Substitutions in a minibinder against a bacterial ORF6N domain protein

The target is an ORF6N domain protein from bacteria.

Target sequence: MSEKVKDNGRKGTIALERIESVILLIRDERVILDNDLARLYGIETRRLNEQVRRNADRFPHDFMFQVSSEEFETLKSHFATSRSGWDGRRKLPLAFTEHGAIMAASVLNTPLAVEMSIFVVRAFIRMRSFLASHKELALKVGTCQ

Starting minibinder: MSAKEIKEFAESFFKKVPGVEAEITEDRHGVFVRATRRGRVRYAPIMAGRKNPRKPLEMLLSN

A model of the two together, with the target as the first chain:
């Protein structure tokens, strides 16, 4: 128990930092793109997207949506050097909210996806609004139009 | 708002937030915001045509 807890704590910190680095804010939603989520869950993007398609009734628009071409072009132009896997992509990526990422792990139902989904949830929770926890700064920003 | 107007709004917004370094670039579709706080980087495209970009800018200020 104690060694497992220590290992989970150390791996959890590294996993949280890795997951936070791939969370984007699109359409006012915190999301992870399909290629990044698949990598976190230890599967190919094609397999993830196939399972989502087979279980489409579990992925309403507030769980998952397809990135528009305009959004993708803006994202791609700023990530070209750091996300080389975006070049040559022919289909627009799917974006998964926190709920979508959890549902994806559920439909995959592999040990790694289930384990990683815990850290995904924790990363989303850590990214809750800074302004909500800092009342003085929130008032300052809110009063400047 | 045009992409230029969104960029100007975002620049003004982040000037009032201590401890945040923001890079804001525009293209024909909108604005890309890269905000760094406590060594953590957050990203958001904010597309042109949007009426009020405040919510996504506030959300970029995550813990």
């Amino acid at each position: 128990m104690s060694e497992k807890v220590k290992d989970n704590g150390r791996k959890g910190t590294i996993a949280l930092e890795r997951i936070e680095s791939v969370i984007l804010l699109i359409r006012d939603e915190r999301v992870i793109l399909d290629n990044d989520l698949a990598r976190l869950y230890g599967i190919e993007t094609r397999r993830l997207n196939e399972q989502v398609r087979r279980n489409a009734d579990r992925f309403p628009h507030d769980f998952m949506f397809q990135v528009s071409s305009e959004e993708f072009e803006t994202l791609k132009s700023h990530f070209a050097t750091s996300r080389s896997g975006w070049d040559g992509r022919r289909k627009l990526p799917l974006a998964f909210t926190e709920h979508g990422a959890i549902m994806a792990a559920s439909v995959l139902n592999t040990p790694l996806a289930v384990e990683m989904s815990i850290f995904v949830v924790r990363a989303f929770i850590r990214m809750r609004s800074f302004l909500a926890s800092h009342k003085e700064l929130a008032l300052k920003v809110g009063t400047c139009q | 708002m045009s992409a230029k107007e969104i960029k100007e709004f975002a620049e003004s917004f982040f000037k009032k937030v201590p401890g945040v370094e923001a890079e804001i670039t525009e293209d024909r579709h909108g604005v890309f915001v890269r905000a760094t706080r406590r060594g953590r980087v957050r990203y958001a495209p904010i597309m042109a045509g949007r009426k009020n970009p405040r919510k996504p800018l506030e959300m970029l200020l995550s813990n």

All structures and binding effects described here are computed, and none is measured.

1. Problem: What does M59E do in the binder's second helix? Solution: Predicted affinity falls sharply. M59 lies against target L25, D28 and R30, and its backbone hydrogen-bonds to R30. The variant has no reliable pose, so its contacts are unknown, but glutamate probably makes a poor neighbor for the hydrophobic L25 and acidic D28.

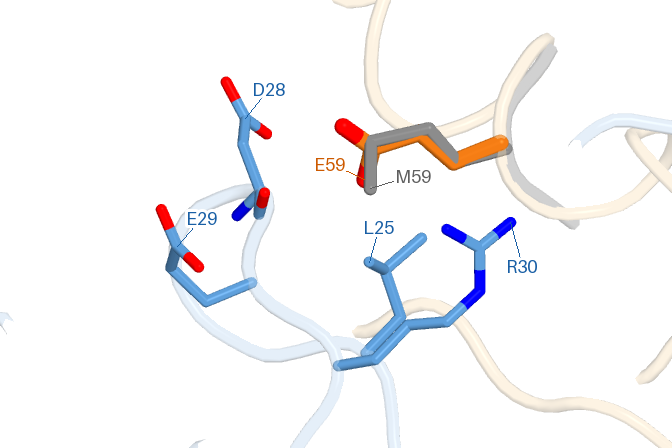
M59E overlaid on the earlier pose near target L25, D28 and R30, with the old side chain gray, the new one orange and target residues blue. Each close-up shows one of several predicted models, with close polar atoms joined by dashes; the text counts only contacts that most of the models share.

2. Problem: How does the starting design respond to H29N, in a binder loop? Solution: The variant ranks lower. H29 rests against target E70 and E73, whereas the asparagine version cannot be placed with confidence. Losing the ring may cost some contact in this particular design, though the cause is uncertain.

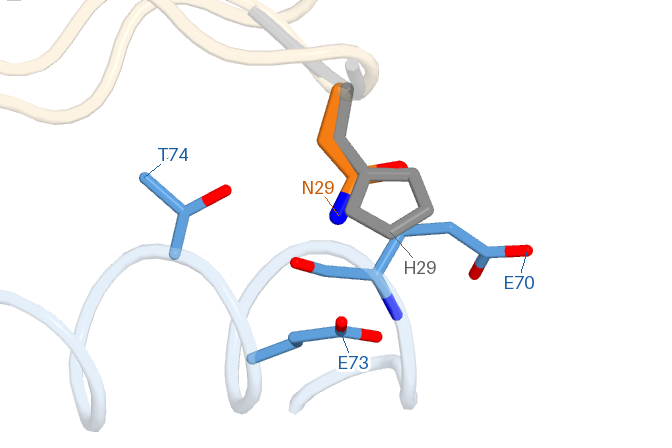
H29N overlaid on the earlier pose, with target E70, E73 and T74.

3. Problem: What follows from K55A, in the binder's second helix? Solution: The variant is expected to be a much weaker binder. K55 touches target D28, and with alanine no dependable pose emerges. A methyl group presumably cannot replace the reach and positive charge of lysine beside that acid.

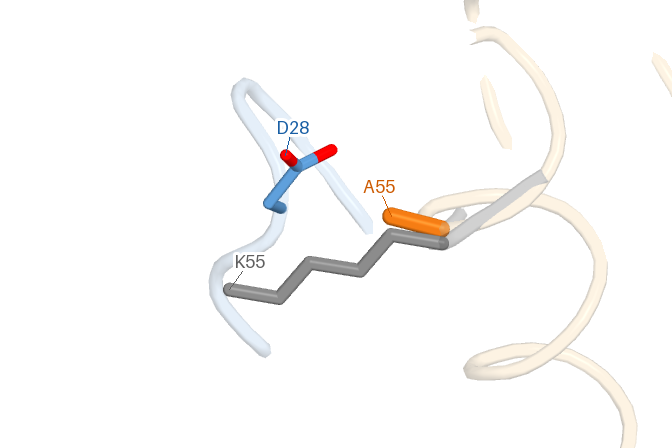
K55A overlaid on the earlier pose, with target D28.

4. Problem: Where does L60Q, further along that helix, rank? Solution: It ranks far lower than the starting design. Binder L60 makes a hydrophobic contact with target L25. The variant's placement is uncertain, but a polar amide likely suits this greasy spot poorly.

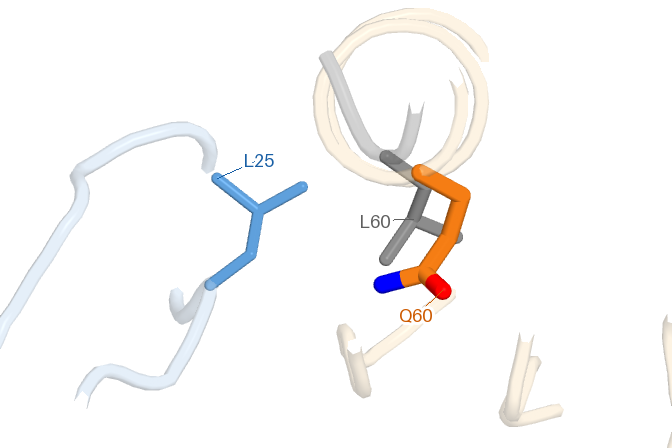
L60Q overlaid on the earlier pose, with target L25.

5. Problem: What is the effect of R50N, in the loop before the binder's second helix? Solution: It is predicted to weaken binding. R50 forms a salt bridge with target D28. No trustworthy pose is found for the variant, but a short, neutral asparagine cannot supply that charge pair, which may account for the drop.

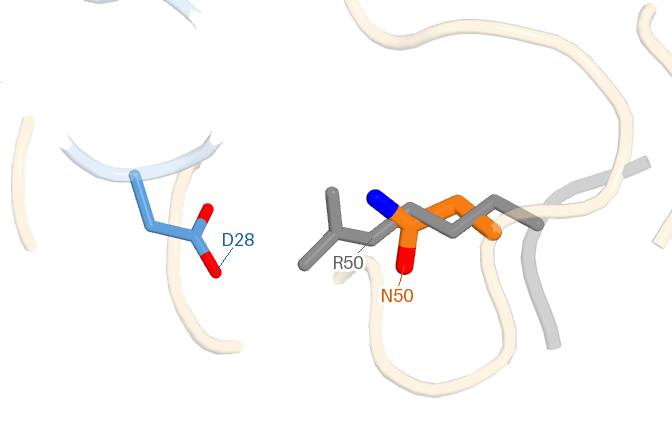
R50N, with target D28.

6. Problem: How does F32Y fare in the binder's second strand? Solution: It scores far below the starting design. F32 nestles against target T74, H78 and F79. Tyrosine adds only a hydroxyl, yet leaves the pose unresolved. The site may have neither room nor a hydrogen-bond partner for that group.

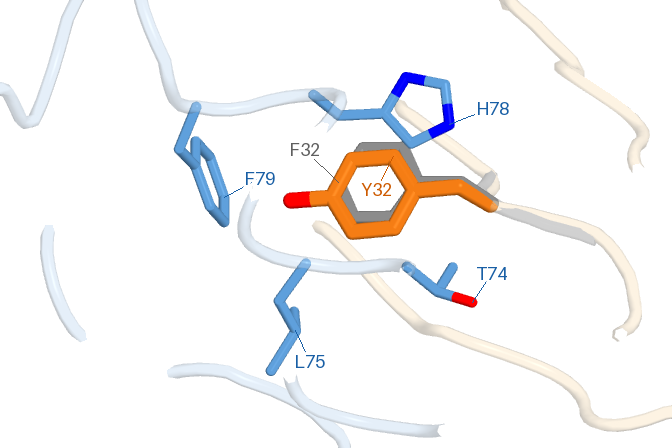
F32Y overlaid on the earlier pose, with target T74, L75, H78 and F79.

7. Problem: What happens with F13D, in the binder's first helix? Solution: Predicted affinity falls steeply. F13 touches target V141, and the variant yields no credible pose. Exchanging a large hydrophobic ring for a small charged group may disturb the binder's own packing, so the V141 contact need not be the cause.

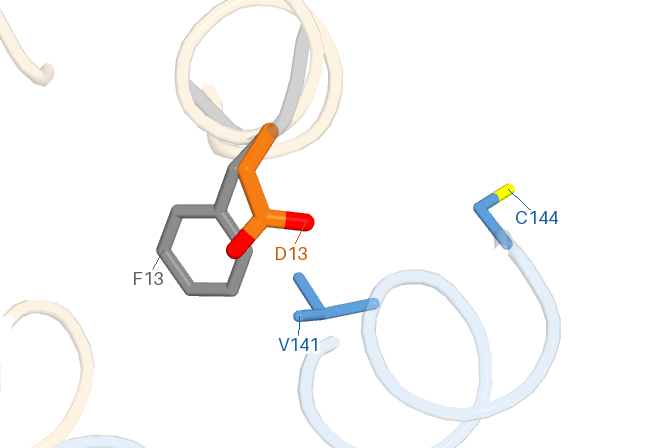
F13D overlaid on the earlier pose, with target V141 and C144.

8. Problem: How does R42Y, in the binder's third strand, compare? Solution: This variant ranks lower. R42 lies along target M127, while the tyrosine's contacts cannot be assigned with confidence. A flexible, positive side chain may fit better than a rigid ring here, particularly with target E20 nearby.

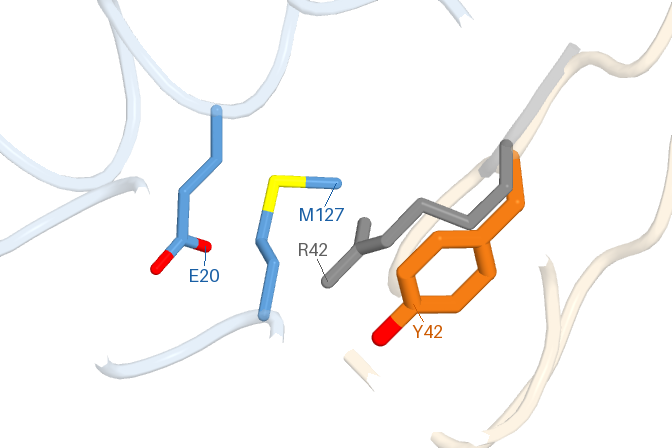
R42Y overlaid on the earlier pose, with target E20 and M127.

9. Problem: What does K55R do in the binder's second helix? Solution: It is predicted to weaken binding greatly. Lysine's contact with target D28 gives way to an uncertain pose, although arginine keeps the charge. Since alanine also ranks far lower, lysine's particular shape may matter.

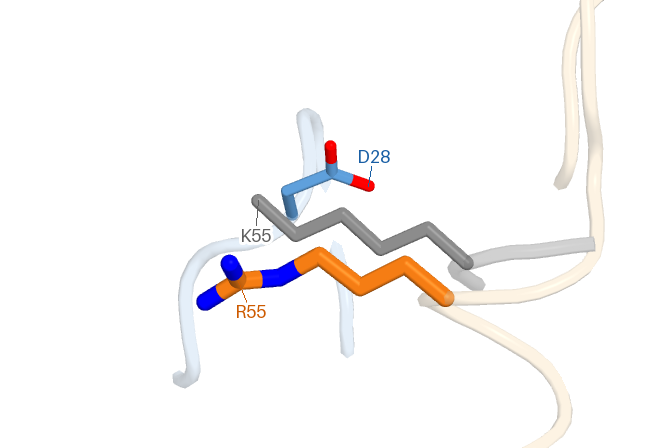
K55R, with target D28.

10. Problem: How does the binder take M59G? Solution: The variant scores far below the starting design and has no dependable pose. Glycine removes the side chain that covers target L25, D28 and R30, and tends to loosen helices. Together with M59E, this suggests a need for uncharged bulk.

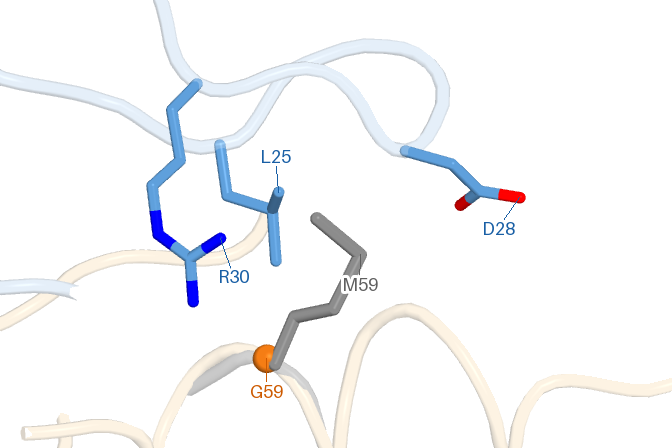
M59G overlaid on the earlier pose, with target L25, D28 and R30.

11. Problem: What comes of F32I in the binder's second strand? Solution: A much weaker binder is expected, and its position on the target is unclear. Isoleucine is hydrophobic, but its branched shape probably cannot copy the flat ring's fit against target T74, H78 and F79. With F32Y, this points to a close match for phenylalanine.

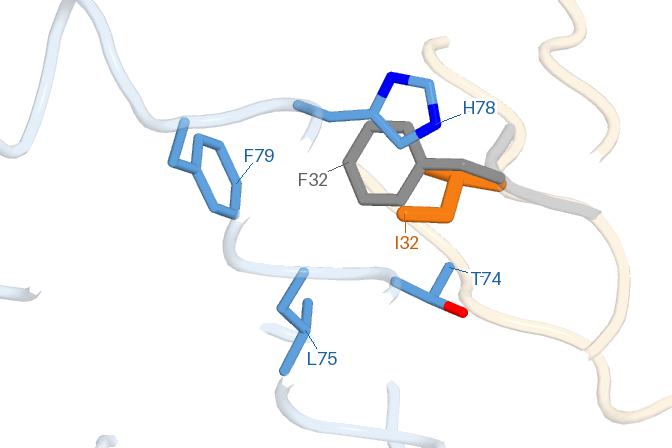
F32I overlaid on the earlier pose, with target T74, L75, H78 and F79.

12. Problem: What does the binder substitution L60E bring? Solution: Predicted affinity falls a long way, and no reliable pose remains. Glutamate replaces the leucine that meets target L25. As with glutamine, the likely cost is lost hydrophobic packing, perhaps compounded by target D28 nearby.

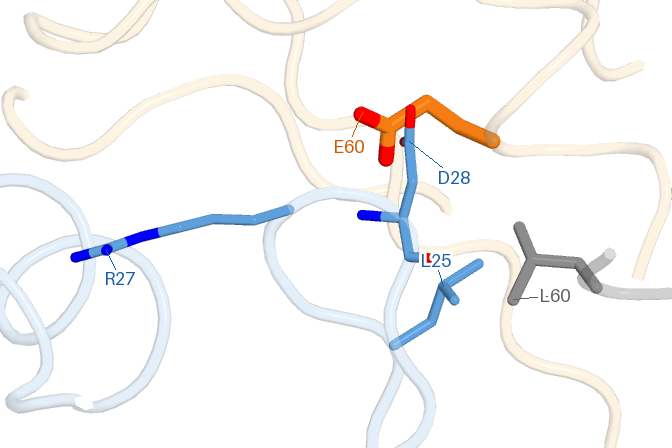
L60E overlaid on the earlier pose, with target L25, R27 and D28.

13. Problem: How does K16S fare in the binder's first helix? Solution: It scores far above the starting design and becomes the best design so far. K16 touches target C144, whereas serine makes no lasting target contact, and binder F13 also leaves target V141. These losses do not explain the gain, but they suggest that gripping the target's tail is unnecessary.

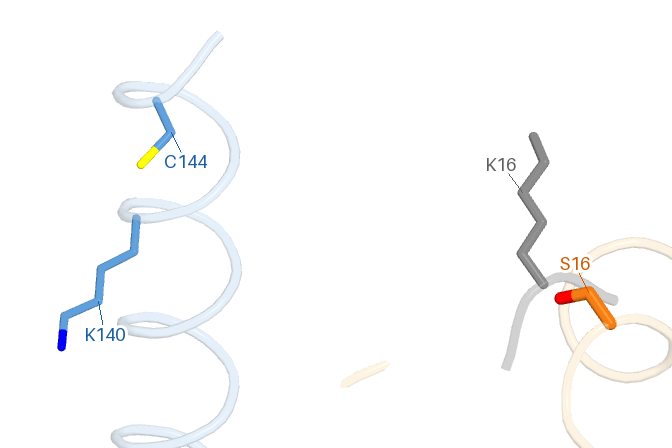
K16S, with target K140 and C144.

14. Problem: With S16 in place, what does D27N do in the binder's first strand? Solution: Predicted affinity rises, and the substitution is kept. Both aspartate and asparagine hydrogen-bond to target T74, although asparagine no longer registers as packing against it. The likely benefit is removal of a negative charge near target E73.

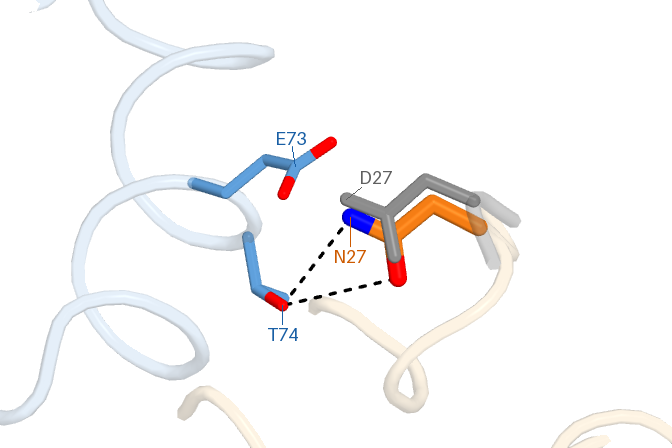
D27N, with target E73 and T74.

15. Problem: What is the effect of P56L in the binder's second helix? Solution: The variant ranks lower than the best design so far, so proline stays. P56 only grazes target L25 and D28. Leucine settles against L25, but binder K55 loses its contact with D28. The added packing may come at the expense of the helix's placement.

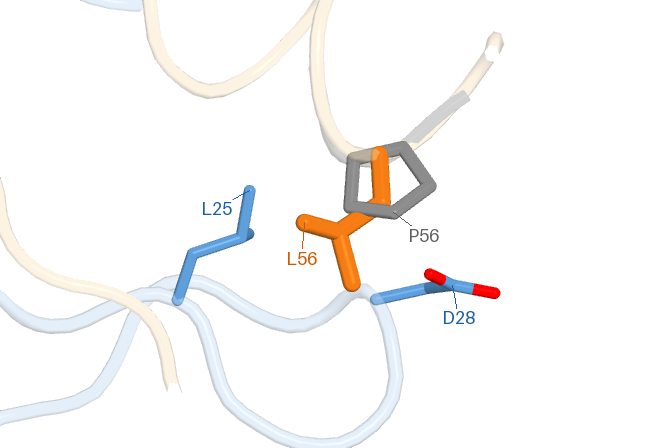
P56L, with target L25 and D28.

16. Problem: What does P45L do in the binder's third strand? Solution: It is predicted to strengthen binding and is carried forward with S16 and N27. P45 contacts target I26, T74 and L75. Leucine keeps all three, reaches target E71 and forms a backbone hydrogen bond with target L25, while binder P56 now rests on target D28. Unlike proline, leucine has a backbone NH to donate, so better strand pairing and fuller packing probably both contribute.

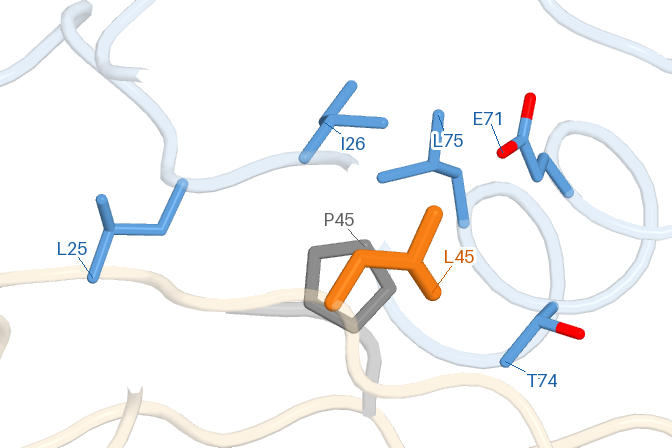
P45L, with target L25, I26, E71, T74 and L75.

17. Problem: How does the binder substitution N27A compare with the best design so far? Solution: It ranks about the same and is not adopted. In this design N27 both touches and hydrogen-bonds to target T74. Alanine keeps only the touch, and binder H29 stops packing against target E73. The hydrogen bond appears dispensable, consistent with charge removal explaining the gain from D27N.

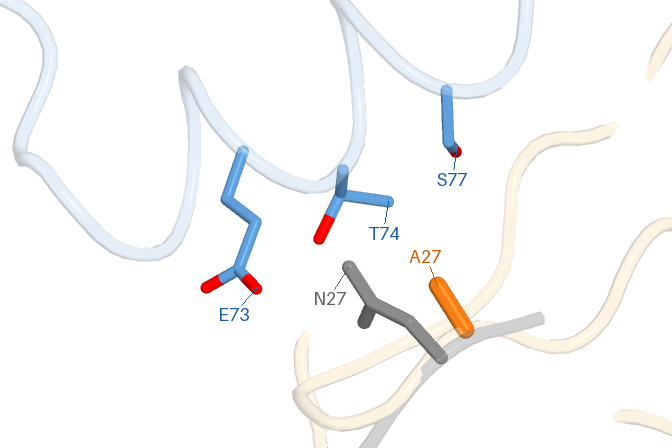
N27A, with target E73, T74 and S77.

18. Problem: What does H29N do in a binder that carries S16, N27 and L45? Solution: Predicted affinity is essentially unchanged, and H29 stays. Like histidine, asparagine touches target E70 and hydrogen-bonds to target E73, but it loses the packing against E73. Binder S62 also loses its hydrogen bond to the backbone of target M127. The same substitution lowers the starting design's rank, so the improved interface may depend less on this loop.

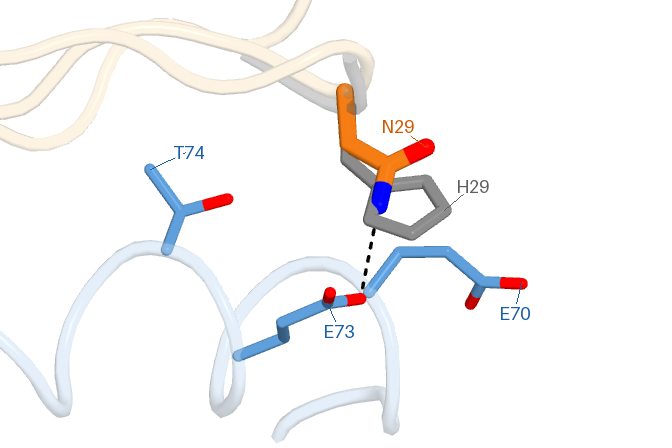
H29N, with target E70, E73 and T74.

19. Problem: Where does N27H, in the binder's first strand, rank? Solution: It scores about level with the best design so far, and N27 is retained. Histidine touches target T74 without the hydrogen bond. Binder H29 loses its packing on target E73, and binder R34 its contact with target H78. Three largely neutral side chains of different sizes perform alike, suggesting that charge matters more than shape here.

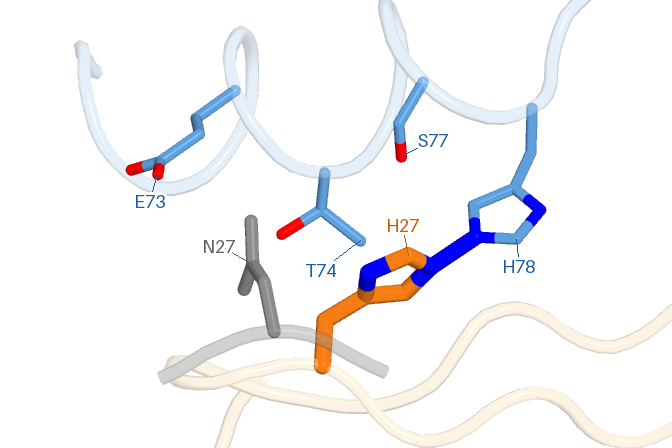
N27H, with target E73, T74, S77 and H78.

The best design overall carries K16S, D27N and P45L. It ranks far higher than the starting design, and its interface is predicted with confidence.

Final sequence: MSAKEIKEFAESFFKSVPGVEAEITENRHGVFVRATRRGRVRYALIMAGRKNPRKPLEMLLSN

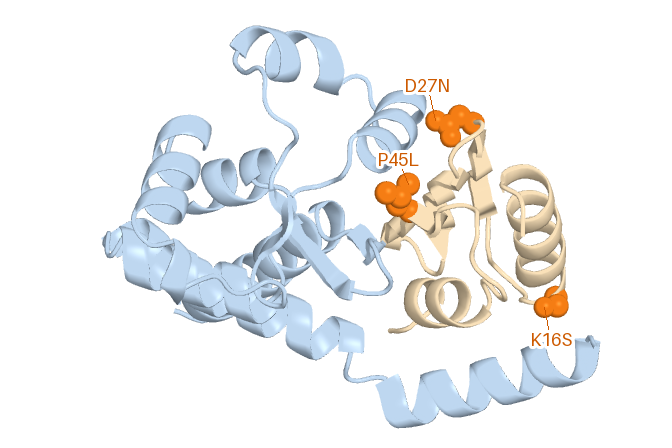
The final complex, with the target pale blue, the binder pale orange and the side chains that differ from the start as orange spheres.

The predictions favor a binder whose third strand pairs with the target backbone at L25, through binder Y43 and L45. Leucine is preferred to proline at position 45, where it also fills the surface formed by target I26, E71, T74 and L75. Beside it, binder F32 meets target L75, H78 and F79, and neither tyrosine nor isoleucine stands in for it in the starting design.

Around target L25 and D28, the predictions favor hydrophobic bulk at binder M59, arginine at 50 for the salt bridge, lysine specifically at 55 and proline at 56. Binder R42 is preferred to tyrosine and, in the final model, pairs with target E20 while touching target M127. Binder L60 and F13 appear worth keeping, although neither is among the final contacts.

Near target E70, E73 and T74, the favored binder has a neutral residue at 27, with asparagine, alanine and histidine about equal, and histidine or asparagine at 29 once the other improvements are present. Serine is favored over lysine at binder position 16, and contact with the target's tail seems expendable. The choices predicted to be costly include acids at binder positions 13, 27, 59 and 60, glutamine at 60 and glycine at 59.